# Nanobody variants against a DUF2250 protein

The target is a DUF2250 domain-containing protein from Nanoarchaeota. Its binding site is mostly helical, with several leucines set among charged and polar side chains.

Target sequence: MKDEEIKLLAKLLSTDPDYLKIMEHLKIANVDYIKNINKYTKIDIDKIQKIILELLDLKIVEEVHLKTVKRTTARLKKQFQVRMHHTYYRLTNLGKLVYRYLRDSK

Starting binder, a 126-residue nanobody: EVQLVESGGGVVQPGGSLRLSCAASGFPISTRVMYWYRQAAGIERELIASIFITGPTYYVDSVKGRFTISRDNSENTMYLQMNSLRAEDTGLYYCARIRDGSTADDNVFAPEDLYWGQGTLVTVSS

Predicted starting complex, target first:
């Protein structure tokens, strides 16, 4: 049941080696944002953006959300907006399982 | 509100062709991985094809080489071109998309975790 899902996801993600490259990077980095993923993988930023959308859709990757801090002043609001300048992503538990399956089934 | 509406099903003889359409509303199809499923009588729905945002396509072995998935982002519509149809291709065809807001621990392909259309019936008979 879960194993069949992992196999299907692995088949879908084997259509382009860039999926594995990005997943491997996120596994190593634990969490990262798109511009930094580009720096280390050398995959074009536009392609990374599209792949991240696909991996989010497949629940392989999730956004790392900072817990909402209650607003007390406009200065805190500005600081929160600056911290949201980069959206961070990480592998989900499912993503780690699929990565392991892809890596091991070469 | 996400809606998917399939059309183009019909009765066709073996060896014939049909083109199915999936009109999407409530989201741009250019931003999502899209799927075609089919369901024969008495069987669970099965994934038969998918198309990724970046363009790669996936097909199950039973349809590979005969079916082609595509999309027209300007019409917000996905297509399934079915050639060399066989009796075993008879069934109800659905387009699908994974729902928003599922947790990472969900089975992403469980029927309750997908948006579905109403289906379009394809009958291949002599």
């Amino acid at each position: 049941m879960k194993d069949e899902e992992i196999k299907l996801l692995a088949k879908l993600l084997s259509t382009d080696p860039d999926y594995l490259k990005i997943m491997e990077h996120l596994k190593i980095a634990n969490v990262d944002y798109i511009k930094n993923i580009n720096k280390y993988t050398k995959i074009d930023i536009d392609k990374i953006q599209k792949i991240i959308l696909e991996l989010l859709d497949l629940k392989i990757v999730e956004e790392v959300h900072l817990k909402t801090v209650k607003r007390t002043t406009a200065r805190l609001k500005k600081q929160f907006q600056v911290r949201m300048h980069h959206t961070y992503y990480r592998l989900t538990n499912l993503g780690k399982l699929v990565y392991r399956y892809l890596r091991d089934s070469k | 509100e996400v809606q998917l509406v399939e059309s183009g099903g019909g009765v066709v003889q073996p060896g014939g062709s049909l083109r199915l359409s999936c009109a999407a509303s409530g989201f741009p199809i250019s931003t999502r991985v899209m799927y075609w499923y089919r369901q024969a009588a008495g069987i669970e729905r099965e994934l038969i094809a998918s198309i990724f945002i970046t363009g790669p396509t996936y097909y199950v072995d039973s349809v590979k080489g005969r079916f082609t998935i595509s999309r027209d982002n300007s019409e917000n519509t996905m297509y399934l071109q079915m050639n060399s149809l066989r009796a075993e291709d008879t069934g109800l065809y659905y387009c699908a998309r994974i729902r928003d807001g599922s947790t990472a621990d969900d089975n992403v392909f469980a029927p309750e975790d997908l948006y579905w259309g109403q289906g379009t019936l394809v009958t291949v008979s002599s």

All structures and binding effects described here are computed, and none is measured. Residues are numbered sequentially along each chain, without an antibody numbering scheme. Each variant makes one change to the baseline, the best binder so far, and is compared with it.

## The CDR3 loop

Is S102→V in CDR3 expected to enhance or reduce affinity?

Result: It is expected to enhance it, and V102 joins the baseline. Serine only grazes target K59, whereas valine rests against it, probably suiting the lysine's hydrocarbon stem. Binder V33 also gains a backbone hydrogen bond to target D57.

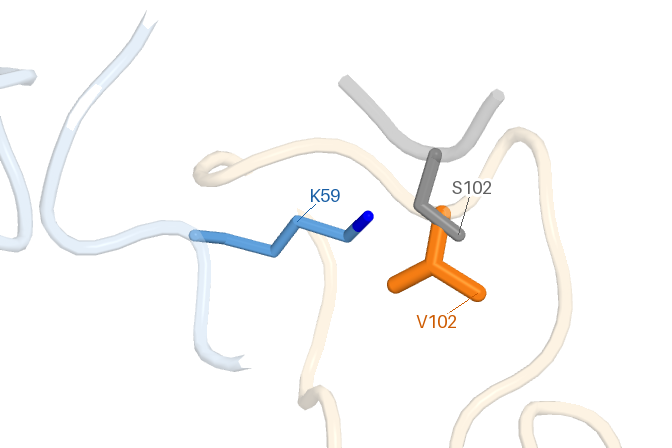
S102→V beside target K59, with the old side chain gray, the new one orange and the target blue. Here and below, any dashes link polar atoms that lie close in one sampled model; some don't hold up in repeat predictions, and the text doesn't count them.

Would D106→I in CDR3 help or hurt the interaction?

Result: It is predicted to hurt, so D106 stays. Aspartate only brushes target K2 and E5, yet with isoleucine the binder cannot be placed reliably. Such faint contacts do not explain the loss.

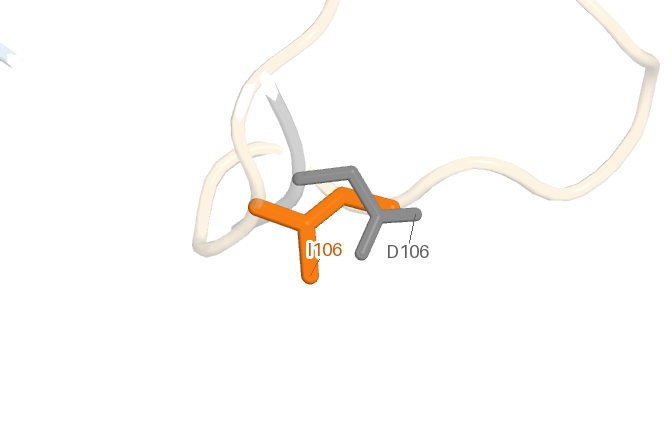
D106→I, with no target residue close enough to draw.

## CDR1 and CDR3 around target L58

Does V33→I in CDR1 bring stronger predicted binding than the baseline's?

Result: Yes, modelled binding is far stronger, and I33 is carried forward. Isoleucine keeps valine's contact with target E54 and its backbone hydrogen bond to D57, while also nestling against target D57 and L58. The extra carbon seems to fill spare room along this helix. Binder R32 now lies against target D57 and near K59, while binder I53 loses target K50.

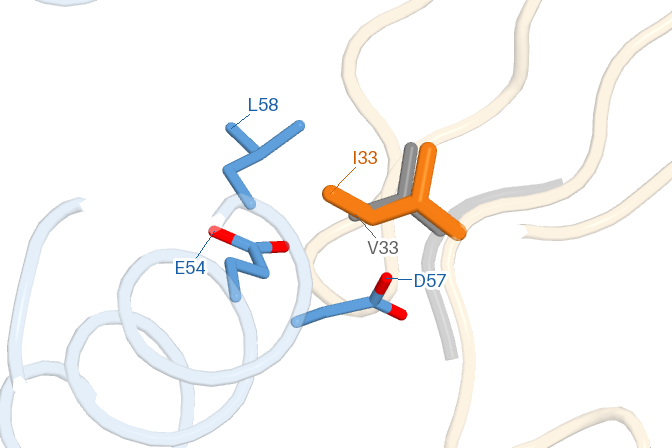
V33→I with target E54, D57 and L58.

How would binding shift if CDR3 took on V108→I?

Result: It is predicted to stay about level, and V108 remains. Both residues make a backbone hydrogen bond to target E5 and touch K59. Isoleucine trades packing against E5 for target L9 and L58, while binder R32 loses its packing against target D57. These gains and losses may cancel.

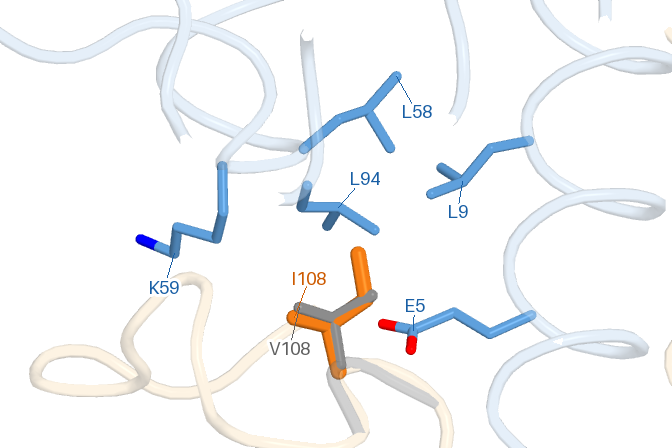
V108→I among target E5, L9, L58, K59 and L94.

What does I98→L in CDR3 do to recognition of the target?

Result: Predicted recognition suffers greatly, so I98 is kept. Either side chain touches target L58, but with leucine, binder V102 no longer rests on target K59. New contacts elsewhere, including a backbone hydrogen bond from binder R99 to that lysine, do not compensate. Moving the side chain's branch may reposition the loop.

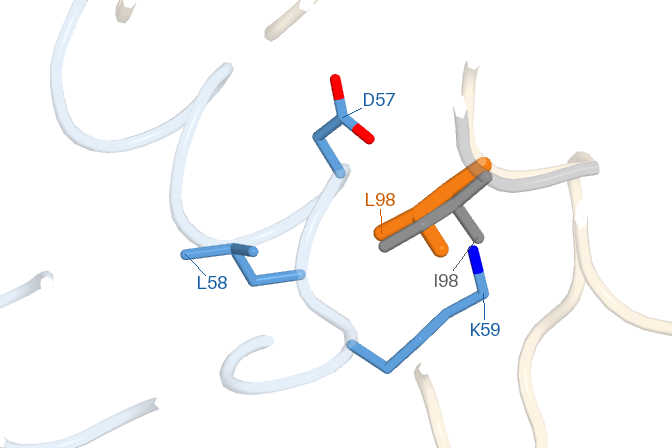
I98→L with target D57, L58 and K59.

If I33→L were made in CDR1, would binding suffer?

Result: Yes, computed binding suffers badly, and I33 stays. Leucine meets the same target residues, E54, D57 and L58, and keeps the backbone hydrogen bond, but binder F52 loses contact with target L58. Since the two side chains are isomers, shape probably matters more here than oiliness alone.

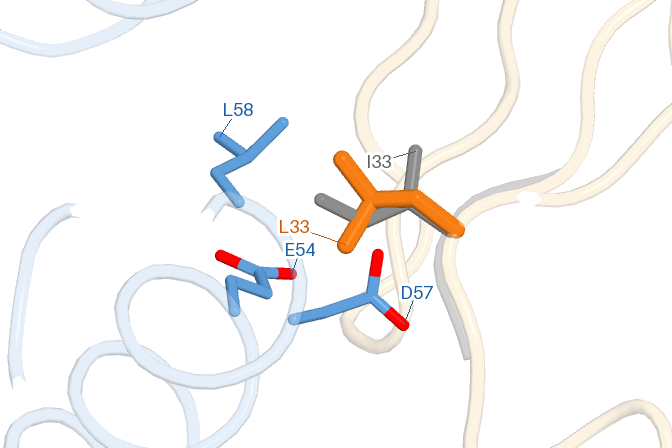
I33→L with target E54, D57 and L58.

## Arginines in CDR1 and CDR3

Is R32→D in CDR1 expected to raise or lower affinity?

Result: It is expected to lower it sharply, so R32 is retained. Arginine lies against target D57 and forms a salt bridge with it, despite the like charge of target K59 nearby. The aspartate variant has no dependable bound structure. Replacing attraction to D57 with repulsion is a plausible cause.

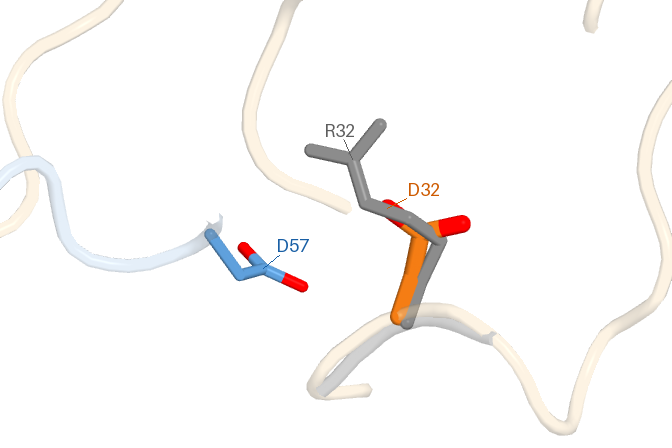
R32→D laid onto the baseline's pose, beside target D57.

Would R99→W in CDR3 help or hurt binding?

Result: The prediction is that it hurts, and R99 stays. Neither side chain holds a steady contact with the target. Elsewhere, binder F52 gains target L13 and binder I53 gains target K50, so the contacts leave the decline unexplained.

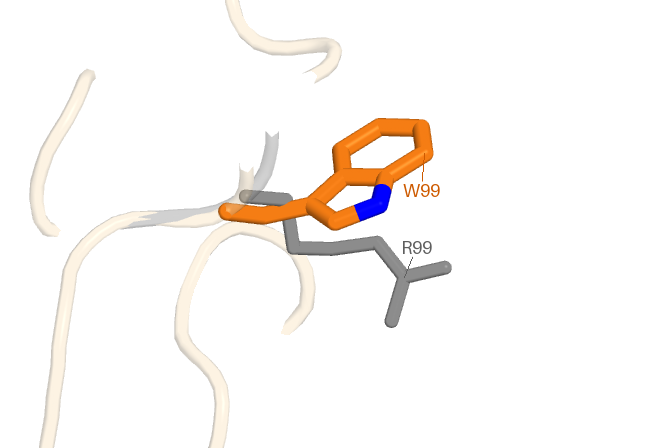
R99→W, with no target residue near enough to show.

## CDR3 at the target's first helix and T92

Does F109→I give stronger modelled binding than the baseline?

Result: No, predicted binding weakens greatly, and F109 is kept. The phenylalanine ring covers target L8, L9 and L12. Isoleucine retains only L8 of these and touches target E5 instead, apparently lacking the reach to span this hydrophobic patch.

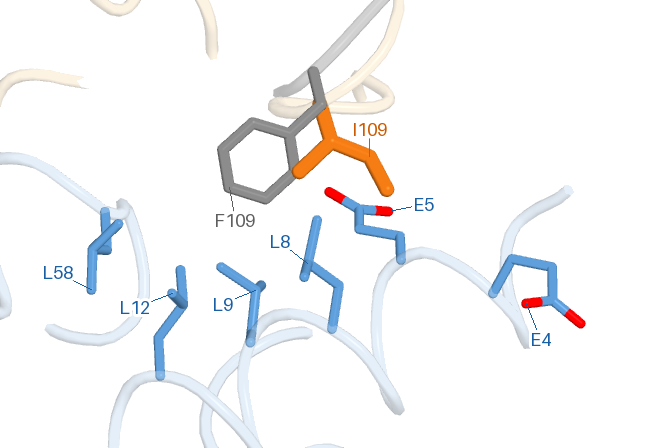
F109→I among target E4, E5, L8, L9, L12 and L58.

How would binding shift with V108→A?

Result: It is predicted to weaken, so valine stays. Alanine preserves the backbone hydrogen bond to target E5 but gives up packing against E5 and K59, and binder I98 loses target L58. Given that isoleucine is tolerated, this position seems to need some nonpolar bulk.

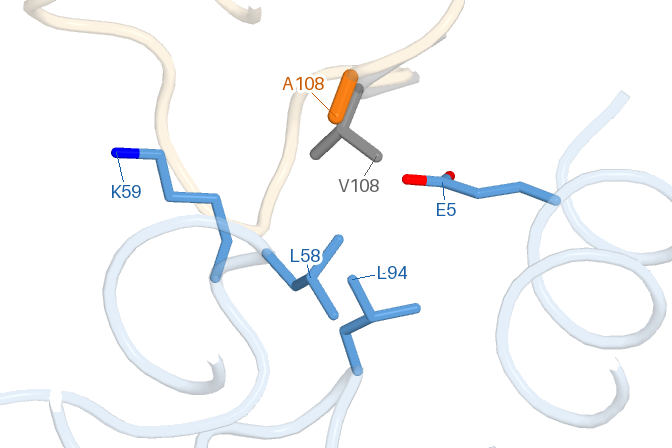
V108→A with target E5, L58, K59 and L94.

How does A104→F affect recognition of the target?

Result: Modelled recognition is far poorer, and A104 remains. Alanine sits against target T92, in a loop, and phenylalanine keeps that contact while adding target E62. The added contact does not itself explain the loss, though a large nonpolar ring may fit poorly beside these polar residues.

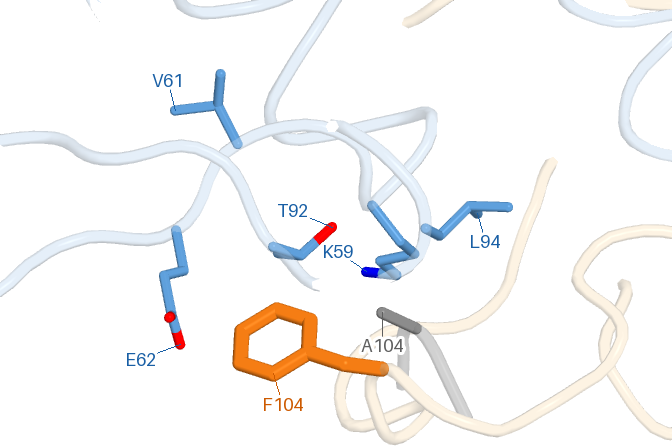
A104→F with target K59, V61, E62, T92 and L94.

## CDR2 around target Y19

If F52→H were made, would binding suffer?

Result: Yes, a large loss is predicted, and F52 stays. Phenylalanine nestles among target L12, Y19, E54 and L58, whereas the histidine variant yields no trustworthy placement. Although also aromatic, histidine is smaller and more polar, which probably suits this largely hydrophobic spot poorly.

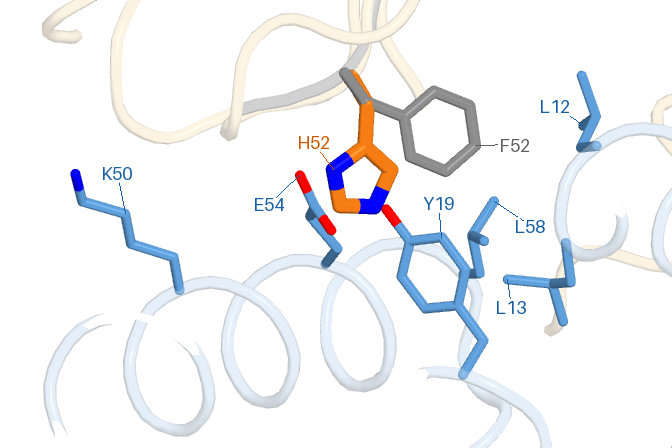
F52→H laid onto the baseline's pose, with target L12, L13, Y19, K50, E54 and L58.

Is F52→N expected to enhance or reduce affinity?

Result: It is expected to reduce it greatly, leaving the baseline unchanged. The bound arrangement is again uncertain, so asparagine's contacts cannot be read. A short polar amide is presumably a poor substitute for a ring lying against the target's leucines and tyrosine.

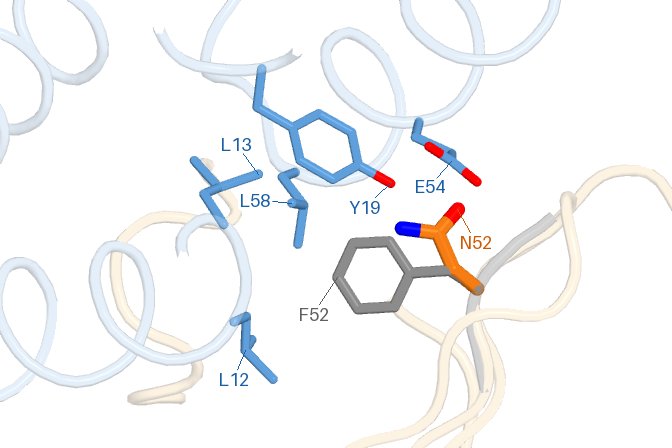
F52→N laid onto the baseline's pose, with target L12, L13, Y19, E54 and L58.

Would P56→N help or hurt the interaction?

Result: It is predicted to help greatly, and N56 enters the baseline. Proline only skims target T15 and Y19, while asparagine hydrogen-bonds to target D16 and Y19. Binder I53 and Y58 gain contacts with target K50 and T15, respectively. These gains appear to outweigh two losses: binder F52's contact with target L58 and binder T54's hydrogen bond to Y19.

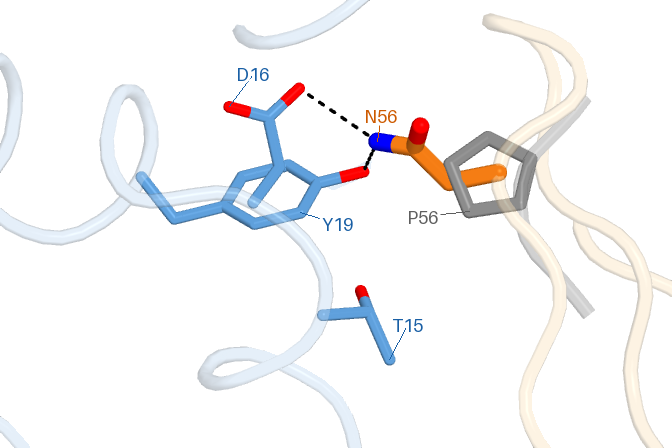
P56→N with target T15, D16 and Y19.

Does F52→V bring stronger predicted binding than this baseline's?

Result: No, computed binding is far weaker, and F52 is retained. Phenylalanine touches target L12, Y19 and E54, but valine reaches only E54, and binder N56 loses its hydrogen bond to Y19. Hydrophobic character without the ring's size seems insufficient.

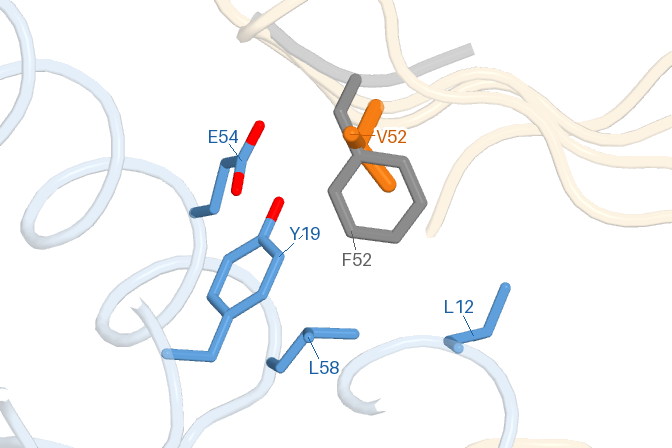
F52→V with target L12, Y19, E54 and L58.

## CDR3 near the target's N-terminus

How would binding shift if the binder took on D105→E?

Result: Little shift is predicted, and D105 stays. Aspartate grazes target K2, while the longer glutamate grazes target N93. The charge is preserved and neither engages firmly, which may be why the change matters so little.

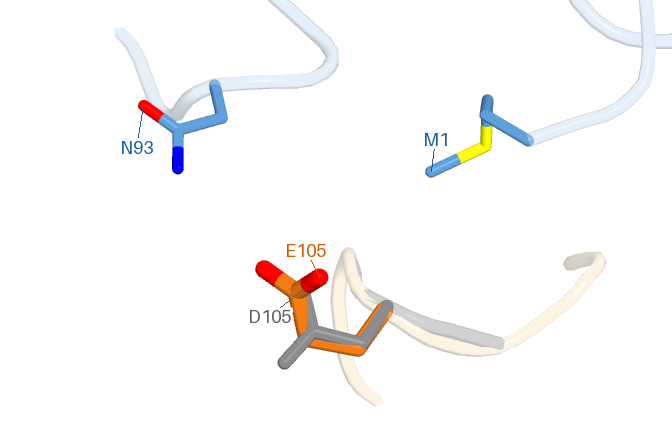
D105→E with target M1 and N93.

What is the effect of N107→I on recognition?

Result: Predicted recognition looks essentially the same, so N107 is kept. Isoleucine maintains asparagine's contact with target E5 and adds M1, and binder T54 regains its hydrogen bond to target Y19. A contact at the very end of the target chain may be too mobile to contribute much.

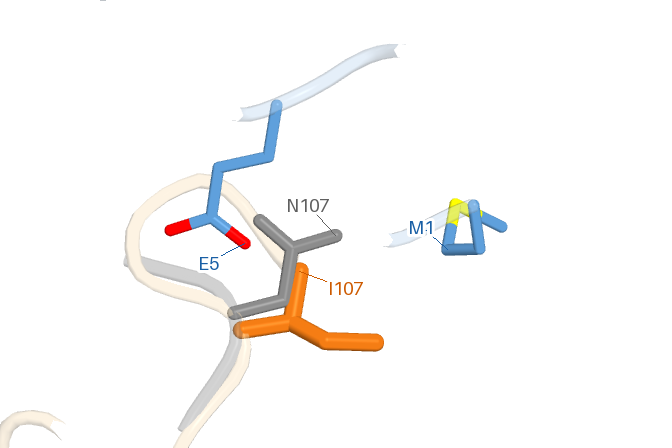
N107→I with target M1 and E5.

If D106→E were made, would binding suffer?

Result: No, it is expected to hold about steady, and D106 remains. Both acids make only glancing contact with target K2 and E5. Taken with the isoleucine variant, this suggests that a charged or polar side chain matters more here than its exact length.

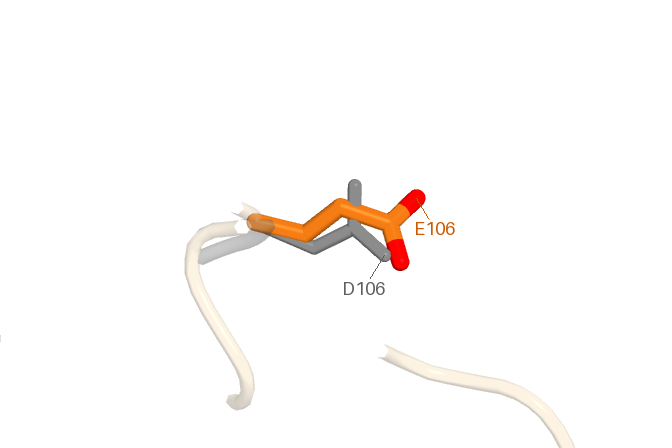
D106→E, with no target residue close enough to draw.

## The whole interface

The best design carries S102→V, V33→I and P56→N. It is predicted to bind far better than the starting binder, and its interface is modelled with confidence.

Final sequence: EVQLVESGGGVVQPGGSLRLSCAASGFPISTRIMYWYRQAAGIERELIASIFITGNTYYVDSVKGRFTISRDNSENTMYLQMNSLRAEDTGLYYCARIRDGVTADDNVFAPEDLYWGQGTLVTVSS

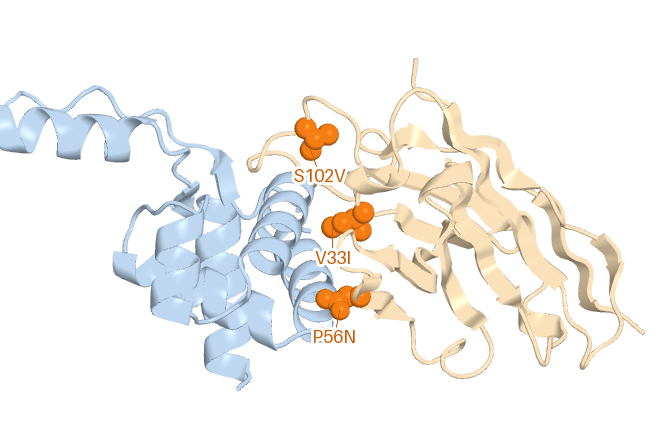
The final complex, with the target pale blue, the binder pale orange and the side chains that differ from the start as orange spheres.

What does this target want from a binder?

The predictions favor closely fitted hydrophobic side chains over the target's leucines. Binder F109 covers target L8, L9 and L12, while binder F52 meets target L12 and Y19. Beside target L58, isoleucine is strongly preferred to leucine at binder positions 33 and 98. Target K59 is well served by valine at binder position 102 and by valine or isoleucine at 108.

Around this core, the predictions favor matched polar partners: binder R32 for target D57, and binder N56 for target D16 and Y19. Binder I53 and T54 also hydrogen-bond to target E54, though no variant tests them.

The changes predicted to be worth avoiding on the binder are smaller or more polar replacements for F52, isoleucine at 109, alanine at 108, an acid at 32, large rings at 99 or 104, and isoleucine at 106. Swapping acids at 105 or 106, or placing isoleucine at 107, is expected to make little difference.